# Mutating a nanobody against a Verrucomicrobiae VOC family protein

The target, a VOC family protein from Verrucomicrobiae or one domain of it: MSPRPNLTVLRCTDIDVSAAFYRLLGLEFENHRHGTGPDHYAASDRTWTFELYPASAKFPVSQSTRIGFAVDSCDEIAERLQAAGFSLDADPADSPWGRRAVAIDPDGHRVELSSVIST

The starting nanobody, numbered sequentially along its chain: EVQLVESGGGLVQAGGSLRLSCAASGSGVSSAVMGWYRQAPGKQRVVVASITHTGKTYYSNSVKGRFTISRDNAKNTVYLQMNSLKPEDTAVYYCWLYLYTGEEYWGQGTQVTVSS

Computed backbone of the complex, before any changes:
Amino acid sequence: MSPRPNLTVLRCTDIDVSAAFYRLLGLEFENHRHGTGPDHYAASDRTWTFELYPASAKFPVSQSTRIGFAVDSCDEIAERLQAAGFSLDADPADSPWGRRAVAIDPDGHRVELSSVIST
Amino acid sequence: EVQLVESGGGLVQAGGSLRLSCAASGSGVSSAVMGWYRQAPGKQRVVVASITHTGKTYYSNSVKGRFTISRDNAKNTVYLQMNSLKPEDTAVYYCWLYLYTGEEYWGQGTQVTVSS
């Protein structure tokens, strides 16, 4: 059986601001703490967990990270993000892989949004 | 808890102007994003314009060049100057406030009617 991705962790300057960004995509977070580790947010389904951890000198914000989300309408999500003051790296457009936009999260992570092309 | 108090709105002929205002009170409002959505009969509520506490603005394509959003941070009040109004601008306009905690707040709505 081939391995499958089941966990993504982002290091964030401010996990509350990052959680607000990802909530606009439709994710629901729980606040967690494990042992003596830092507070963090986690969003999960049965097969995948997406976590937001605080950055530090030891664990800085990642460079050049891109993560993708399939959404019902990337156009609607992209507009909600812009209205909330977040920026896009690429406006919604048709592509060979569907309707696609790229947002920039609070730490500069590229967040690809994809949805079906409308007829 | 955040409270939004809207004022403005009304009936105006096409080509006319109106100014909406919305004052916010409550925890976190000084750093929140504020703006306006509108809902025409039988349609979904859609964004009109927004402004961050640092003055960054967003306008939907349907209102660019005609509407101007501004903000008085000392009063936590947002203003929407609506010029060159068209019958298509007829809707209930809702003040909107977004906290970076992810919470959204909505005003009661004010009717804007643009007659031809």
């Amino acid at each position: 059986m081939s391995p499958r991705p089941n966990l993504t962790v982002l290091r964030c300057t401010d996990i509350d601001v990052s959680a607000a960004f990802y909530r606009l995509l439709g994710l629901e977070f729980e606040n967690h703490r494990h042992g003596t580790g830092p507070d963090h947010y986690a969003a999960s389904d049965r097969t995948w967990t997406f976590e937001l951890y605080p950055a530090s000198a030891k664990f800085p914000v990642s460079q050049s990270t891109r993560i993708g989300f399939a959404v019902d309408s990337c156009d609607e999500i992209a507009e909600r993000l812009q209205a909330a003051g977040f920026s896009l790296d690429a406006d919604p457009a048709d592509s060979p892989w569907g309707r696609r936009a790229v947002a920039i999260d609070p730490d500069g992570h590229r967040v690809e949004l994809s949805s079906v092309i409308s007829t | 808890e955040v409270q939004l108090v809207e004022s403005g709105g009304g009936l105006v002929q096409a080509g006319g102007s109106l100014r909406l205002s919305c004052a916010a009170s409550g925890s976190g409002v000084s750093s929140a994003v504020m703006g306006w959505y509108r809902q025409a009969p039988g349609k979904q509520r859609v964004v009109v314009a927004s402004i961050t506490h640092t003055g960054k603005t967003y306008y939907s394509n349907s209102v660019k060049g005609r509407f101007t959003i501004s903000r008085d941070n000392a009063k936590n009040t947002v203003y929407l100057q609506m010029n060159s109004l068209k019958p298509e601008d007829t809707a209930v306009y809702y003040c909107w406030l977004y906290l970076y905690t992810g919470e959204e707040y909505w005003g009661q709505g004010t009717q804007v009617t643009v007659s031809s």

The site comprised two helical stretches of the target, Asp16 to Leu24 and Glu79 to Ala84, with loop residues Asp14, Gly85 and Phe86. It offered a nonpolar surface rich in alanine alongside several charged side chains. The binder's CDR2 lay along the second stretch, with framework Val47 against target Glu79. CDR3 spanned both stretches, resting Trp96 on target Ala83 and Ala84.

All structures here, and all gains and losses, were computed rather than measured. Each trial mutated the incumbent, the best design up to that point.

## Trial 1: Y58N, Y98S, G102M and E104I

Binder Tyr58 hydrogen-bonded to target Glu79 and lay against Glu79, Gln82 and Ala83. Tyr98 bonded to the target's Ala20 backbone and covered Leu24 and Ala84. Gly102 grazed target Ala20 and Arg23, as Glu104 did Arg80.

Predicted affinity decreased sharply, and no reliable pose emerged. Losing both aromatic rings was a plausible cause, though no mutation was isolated.

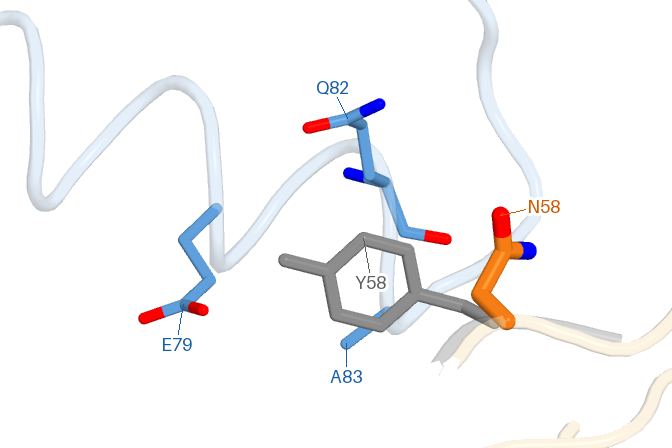
Y58N overlaid on the earlier pose by target Glu79, Gln82 and Ala83, with the old side chain gray, the new orange and target residues blue. The close-ups each come from a single predicted structure, whose polar contacts are dashed; the discussion ignores those that don't recur across predictions.

## Trial 2: Y58V and E104P

Valine replaced the Tyr58 ring beside target Glu79, and proline replaced Glu104, which only brushed target Arg80. The variant ranked far worse and could not be placed with confidence. Valine probably lacked the ring's reach, and proline may also have distorted CDR3.

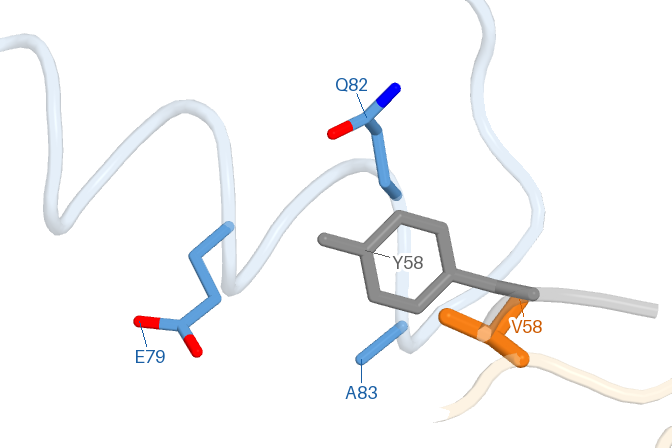
Y58V beside target Glu79, Gln82 and Ala83.

## Trial 3: S50F, K56Q, T101Y and G102Y

Binder Ser50 sat against target Ala83 and hydrogen-bonded to its backbone, while Lys56 bonded to target Ser87 and the Gly85 backbone. Thr101 used its own backbone to bond to target Arg23, which Gly102 lightly touched.

The set was computed to be strongly unfavorable, leaving the pose uncertain. Phenylalanine may have been too large for serine's place, although the other mutations could have contributed.

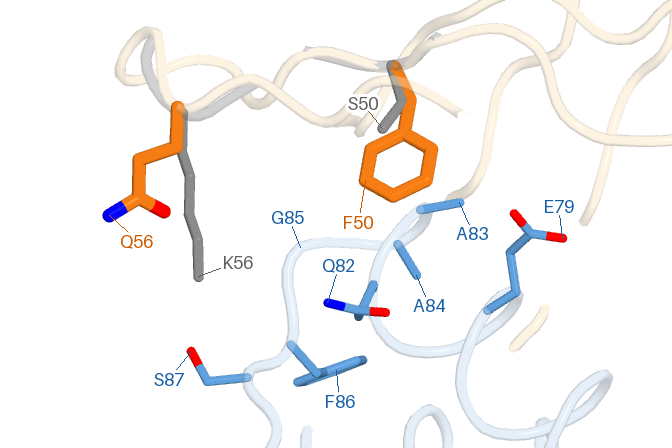
S50F and K56Q overlaid on the earlier pose near target Ala83, Gly85 and Ser87.

## Trial 4: Y58L and Y98V

Aliphatic side chains replaced Tyr58, on target Glu79, Gln82 and Ala83, and Tyr98, on target Leu24 and Ala84. A large decrease in predicted affinity followed, with no dependable complex. Hydrophobicity alone apparently could not replace tyrosine at one or both positions.

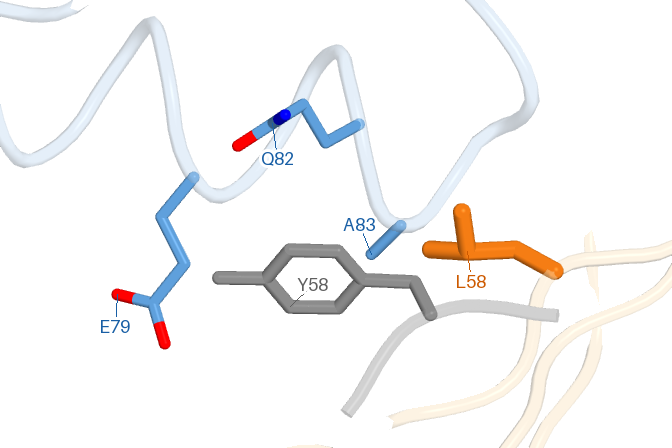
Y58L beside target Glu79, Gln82 and Ala83.

## Trial 5: Y58M

Only Tyr58 changed, giving up the ring that lay along the target helix and the hydroxyl that reached Glu79. Methionine ranked far worse, and the starting design remained the incumbent. This mutation alone left the pose unresolved, suggesting that Tyr58 was an anchor that a flexible chain could not imitate.

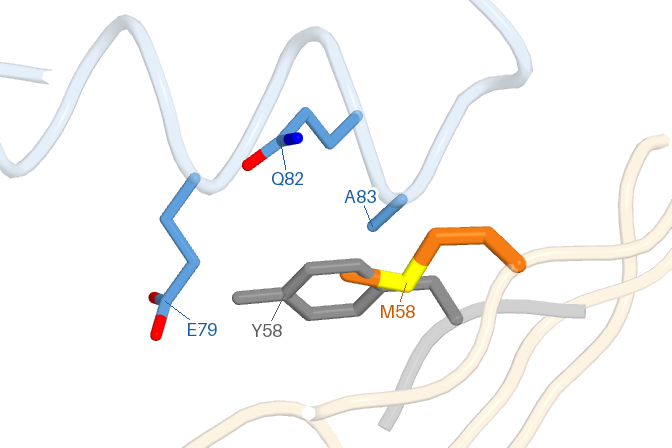
Y58M beside target Glu79, Gln82 and Ala83.

## Trial 6: Y98F

This mutation removed the hydroxyl from Tyr98, which bonded to the target's Ala20 backbone while resting on Leu24 and Ala84. Predicted affinity increased, and the variant became the incumbent.

Phe98 kept the packing without the hydrogen bond. Burying a hydroxyl means stripping water from it, and on this nonpolar patch the bond may not have repaid that cost.

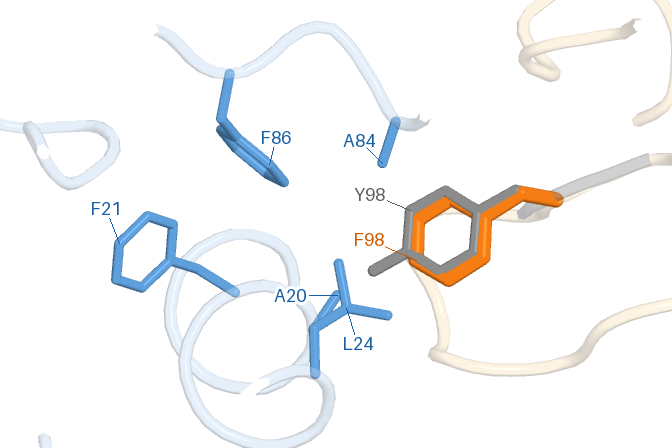
Y98F among target Ala20, Phe21, Leu24, Ala84 and Phe86.

## Trial 7: T101Q and E103R

Thr101 made a backbone hydrogen bond to target Arg23, whereas Glu103 had no lasting target contact. The pair was computed to be favorable, and both mutations were carried forward.

Gln101 hydrogen-bonded to target Asp14 and lay against Asp16 and Val17, while Arg103 found no steady partner. Binder Phe98 gained target Ala20 and Phe86, and Val47 gained target Ala83, although Lys56 lost its hydrogen bonds to the target. Glutamine's reach could explain the gain, but the charge reversal at 103 might also have mattered.

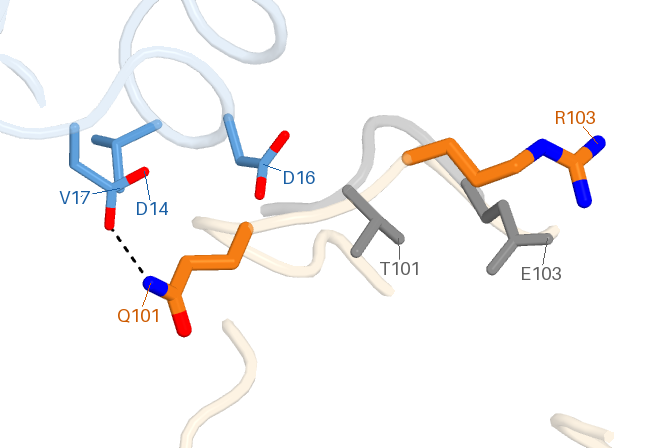
T101Q and E103R with target Asp14, Asp16 and Val17.

## Trial 8: F98W

Tryptophan replaced Phe98, which now touched target Ala20, Leu24, Ala84 and Phe86. The design ranked far worse.

Trp98 met the same residues, but its neighbors' contacts changed. Binder Tyr100 lost target Phe86 and a hydrogen bond to the Ala84 backbone, and Gln101 lost its bond to target Asp14. Bonds gained from Lys56 to target Gly85 and from Gln101 to target Arg23 evidently did not compensate. The larger ring probably displaced CDR3.

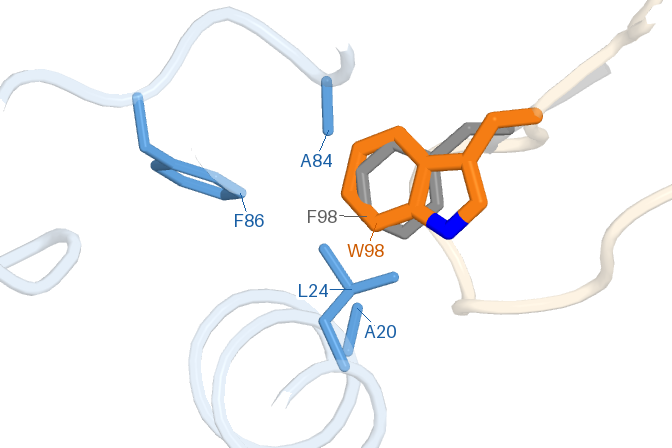
F98W among target Ala20, Leu24, Ala84 and Phe86.

## Trial 9: V33L, S50D, Q101N and G102A

Binder Val33 rested on target Ala84, while Ser50, Gln101 and the Gly102 backbone hydrogen-bonded to target Ala83, Asp14 and Arg23, respectively. Predicted affinity decreased steeply, and there was no trustworthy pose to inspect. An aspartate against the target's backbone, or a shorter amide at 101, might have been responsible.

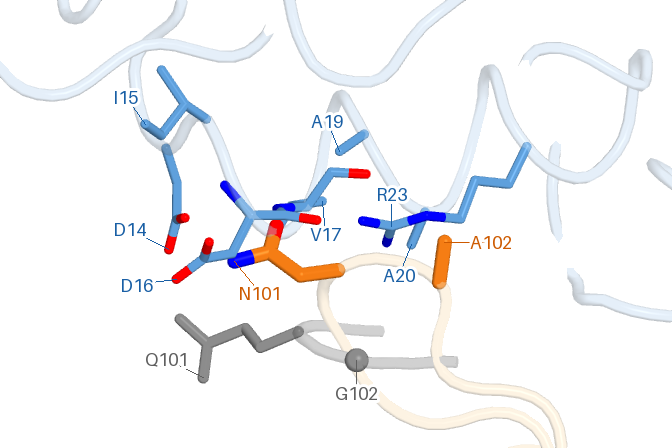
G102A and Q101N overlaid on the earlier pose near target Asp14, Asp16, Val17 and Arg23.

## Trial 10: L99W and G102W

Tryptophans replaced Leu99, which skimmed target Ala20, and Gly102, whose backbone bonded to target Arg23. This variant ranked worse.

Trp99 reached target Val17 and Phe86 and bonded to the Ala84 backbone, while Trp102 lay on target Asp16 and Val17 without the Arg23 bond. Binder Tyr100 lost its hold on Ala84 and Phe86, and Gln101 its bond to Asp14. The new rings seemed to gain contacts at the expense of existing ones.

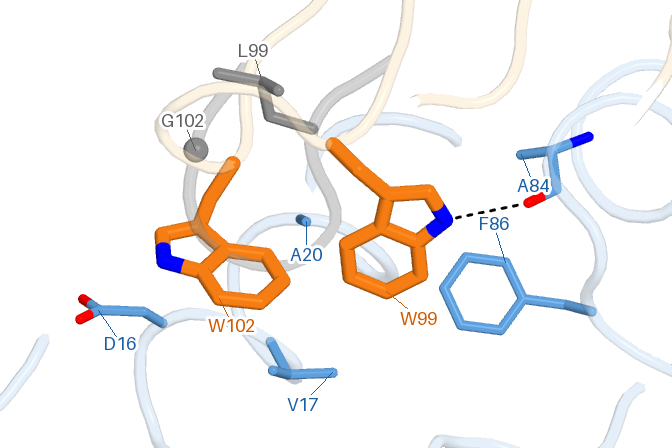
G102W and L99W with target Asp16, Val17, Ala20, Ala84 and Phe86.

## Trial 11: S31T, V33T, T52S and K56R

Neither Ser31 nor Thr52 touched the target consistently. Val33 sat on target Ala84, and Lys56 by now only grazed target Gly85. Together the mutations increased predicted affinity, and all four entered the incumbent.

The new side chains made faint contact at most. Elsewhere, binder Tyr37 gained a hydrogen bond to target Arg80, and Tyr100 gained target Val17 while losing its bond to Ala84. The binder may have settled slightly differently, but contacts at the mutated positions did not explain the gain.

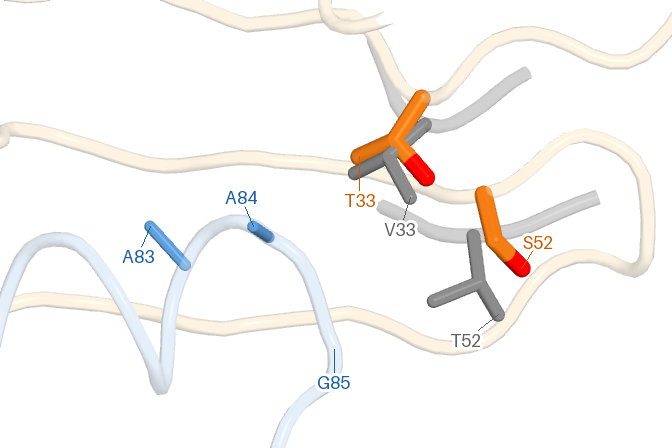
V33T and T52S near target Ala83, Ala84 and Gly85.

## Trial 12: S50R

Arginine replaced the small Ser50, which nestled against target Ala83 and bonded to its backbone. The mutation was computed to be highly unfavorable, and no convincing pose remained. Alongside the earlier sets containing phenylalanine or aspartate here, this suggested little tolerance for bulk or charge.

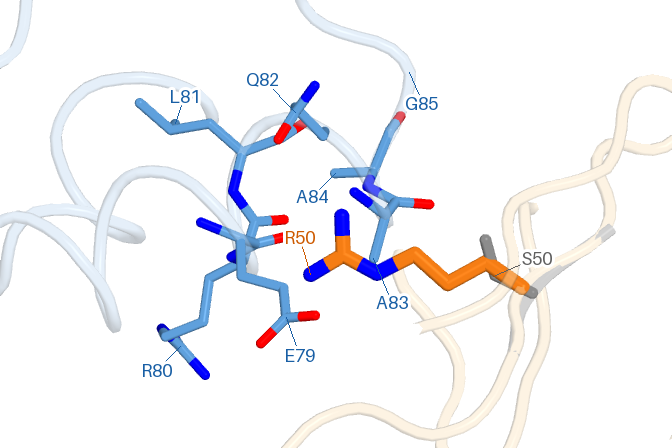
S50R overlaid on the earlier pose beside target Glu79 through Gly85.

## Trial 13: Y58N, F98M, Q101S and E104L

Tyr58 held target Glu79, Phe98 covered the nonpolar patch, and Gln101 bonded to target Asp14. In this incumbent, Glu104 lay against target Leu24 and formed a salt bridge with Arg80.

The variant ranked far worse and adopted a different pose. Asn58 now met target Thr13 and Asp14, Met98 met target Asp16, and Leu104 met target Phe86, while Ser101 had no stable partner. Too many locating contacts had probably gone at once.

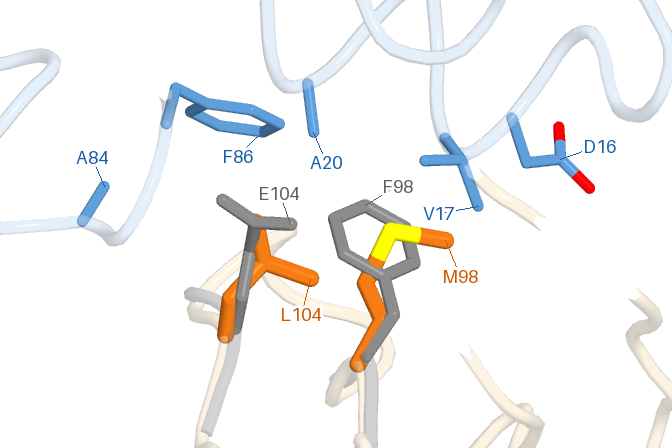
F98M and E104L near target Asp16, Val17, Ala20, Ala84 and Phe86, with the old binder overlaid on the new pose.

## Trial 14: Y58L and F98W

These mutations changed the rings at Tyr58, beside target Glu79, and Phe98, among target Ala20, Leu24, Ala84 and Phe86. Predicted affinity decreased greatly, and the binder's placement became uncertain. Both may have contributed, since removing the ring at 58 and enlarging it at 98 had each been unfavorable alone.

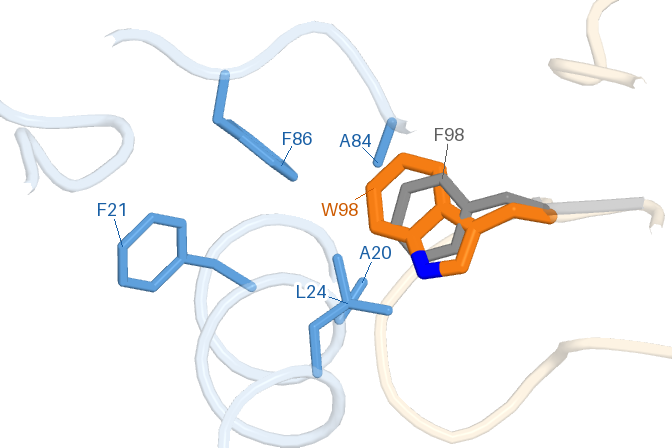
F98W overlaid on the earlier pose among target Ala20, Phe21, Leu24, Ala84 and Phe86.

## Trial 15: G102A

A methyl group was added at Gly102, whose backbone hydrogen-bonded to target Arg23. The result ranked worse.

Ala102 kept that bond, but binder Tyr37 lost its bond to target Arg80. Glycine permits close approaches and backbone angles that alanine resists, so a small loop adjustment may have spread across the interface.

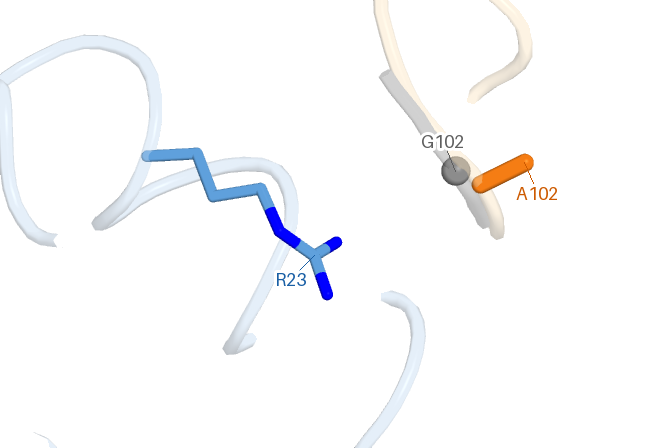
G102A beside target Arg23.

## Trial 16: R56L, Y58Q, Q101V and G102Y

Arg56 only brushed target Ala84 and Gly85, whereas Tyr58, Gln101 and Gly102 hydrogen-bonded to target Glu79, Asp14 and Arg23, respectively. The combination was computed to be very unfavorable and gave no reliable structure. Losing Tyr58 might have sufficed, though valine also lacked the amide that had reached Asp14.

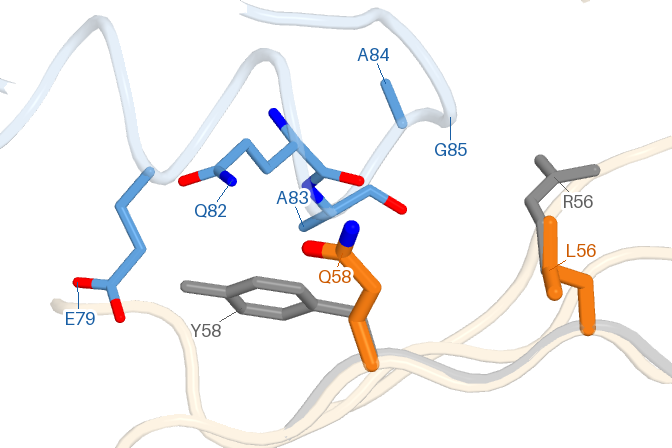
Y58Q and R56L overlaid on the earlier pose near target Glu79 and Gln82 through Gly85.

## Trial 17: Y100F and G102H

Tyr100 rested on target Val17 and Phe86, and Gly102 bonded through its backbone to target Arg23. Replacing them brought a large decrease in predicted affinity.

Phe100 and His102 preserved those contacts, but the bond from binder Tyr37 to target Arg80 disappeared, as it had with G102A. That cast suspicion on position 102 without clearing Y100F, and the contacts did not explain the size of the drop.

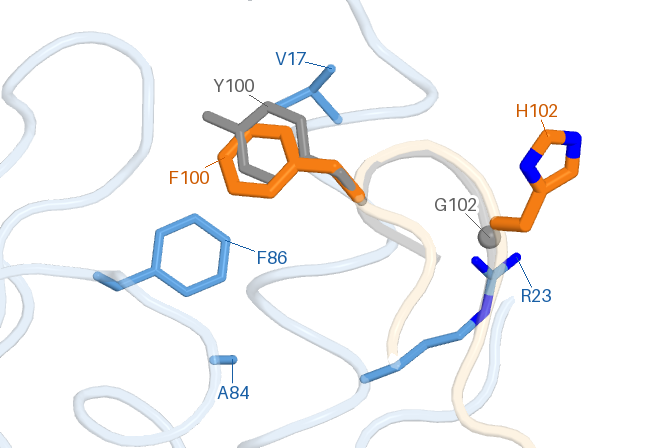
Y100F and G102H with target Val17, Arg23, Ala84 and Phe86.

## Trial 18: Y58F and Q101E

These mutations removed the Tyr58 hydroxyl, bonded to target Glu79, and the Gln101 amide, bonded to target Asp14. The variant ranked worse, so the incumbent stood.

Phe58 retained the packing without the hydrogen bond, and binder Val46 gained contact with target Glu76. Glu101 still touched target Val17 but brought a negative charge close to Asp14. Either the lost bonds or the repulsion could have caused the decrease, while keeping a ring at 58 may have limited it.

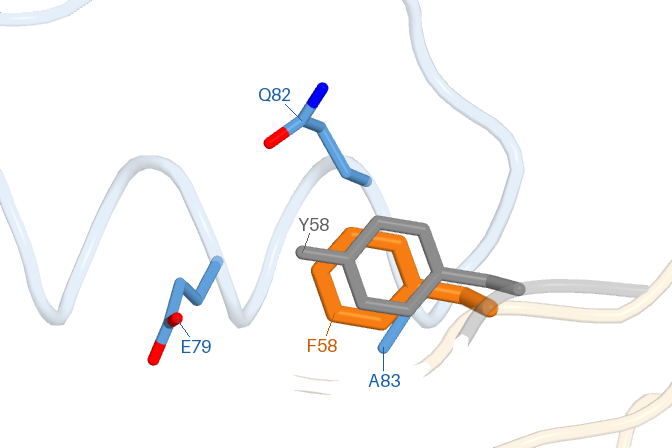
Y58F beside target Glu79, Gln82 and Ala83.

## The design with S31T, V33T, T52S, K56R, Y98F, T101Q and E103R

The best design overall came from trial 11: EVQLVESGGGLVQAGGSLRLSCAASGSGVSTATMGWYRQAPGKQRVVVASISHTGRTYYSNSVKGRFTISRDNAKNTVYLQMNSLKPEDTAVYYCWLFLYQGREYWGQGTQVTVSS

It combined the mutations of trials 6, 7 and 11, ranked far better than the start, and had a confidently predicted interface.

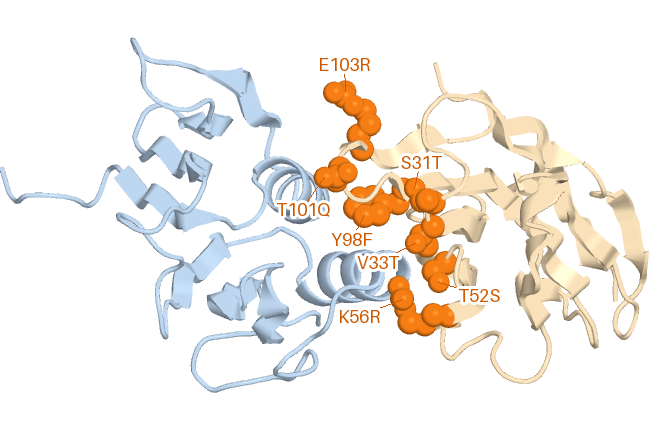
The final complex, with the target pale blue, the binder pale orange and side chains that differ from the start as orange spheres.

## What this target wanted from a binder

Along the target helix from Glu79 to Ala84, the predictions favored tyrosine at binder position 58, supplying a flat ring and a hydrogen bond, and a small, neutral serine at 50. Binder Tyr37, Val47 and Trp96 completed this face but were never mutated.

On the target's nonpolar patch of Ala20, Leu24, Ala84 and Phe86, they favored phenylalanine at 98 over tyrosine or tryptophan. The preferred CDR3 also had Tyr100 on target Val17 and Phe86, a neutral Gln101 reaching target Asp14, Gly102 beside target Arg23, and Glu104 paired with target Arg80. Of those four positions, only 102 was tested alone. Binder Arg103 ended up near the like-charged target Arg23, so its own value remained uncertain.

The predictions argued against removing the ring at 58, enlarging it at 98, adding bulk or charge at 50, giving 102 a side chain and, more tentatively, putting an acid at 101. They favored side chains sized to the existing fit, which left their neighbors' contacts largely intact.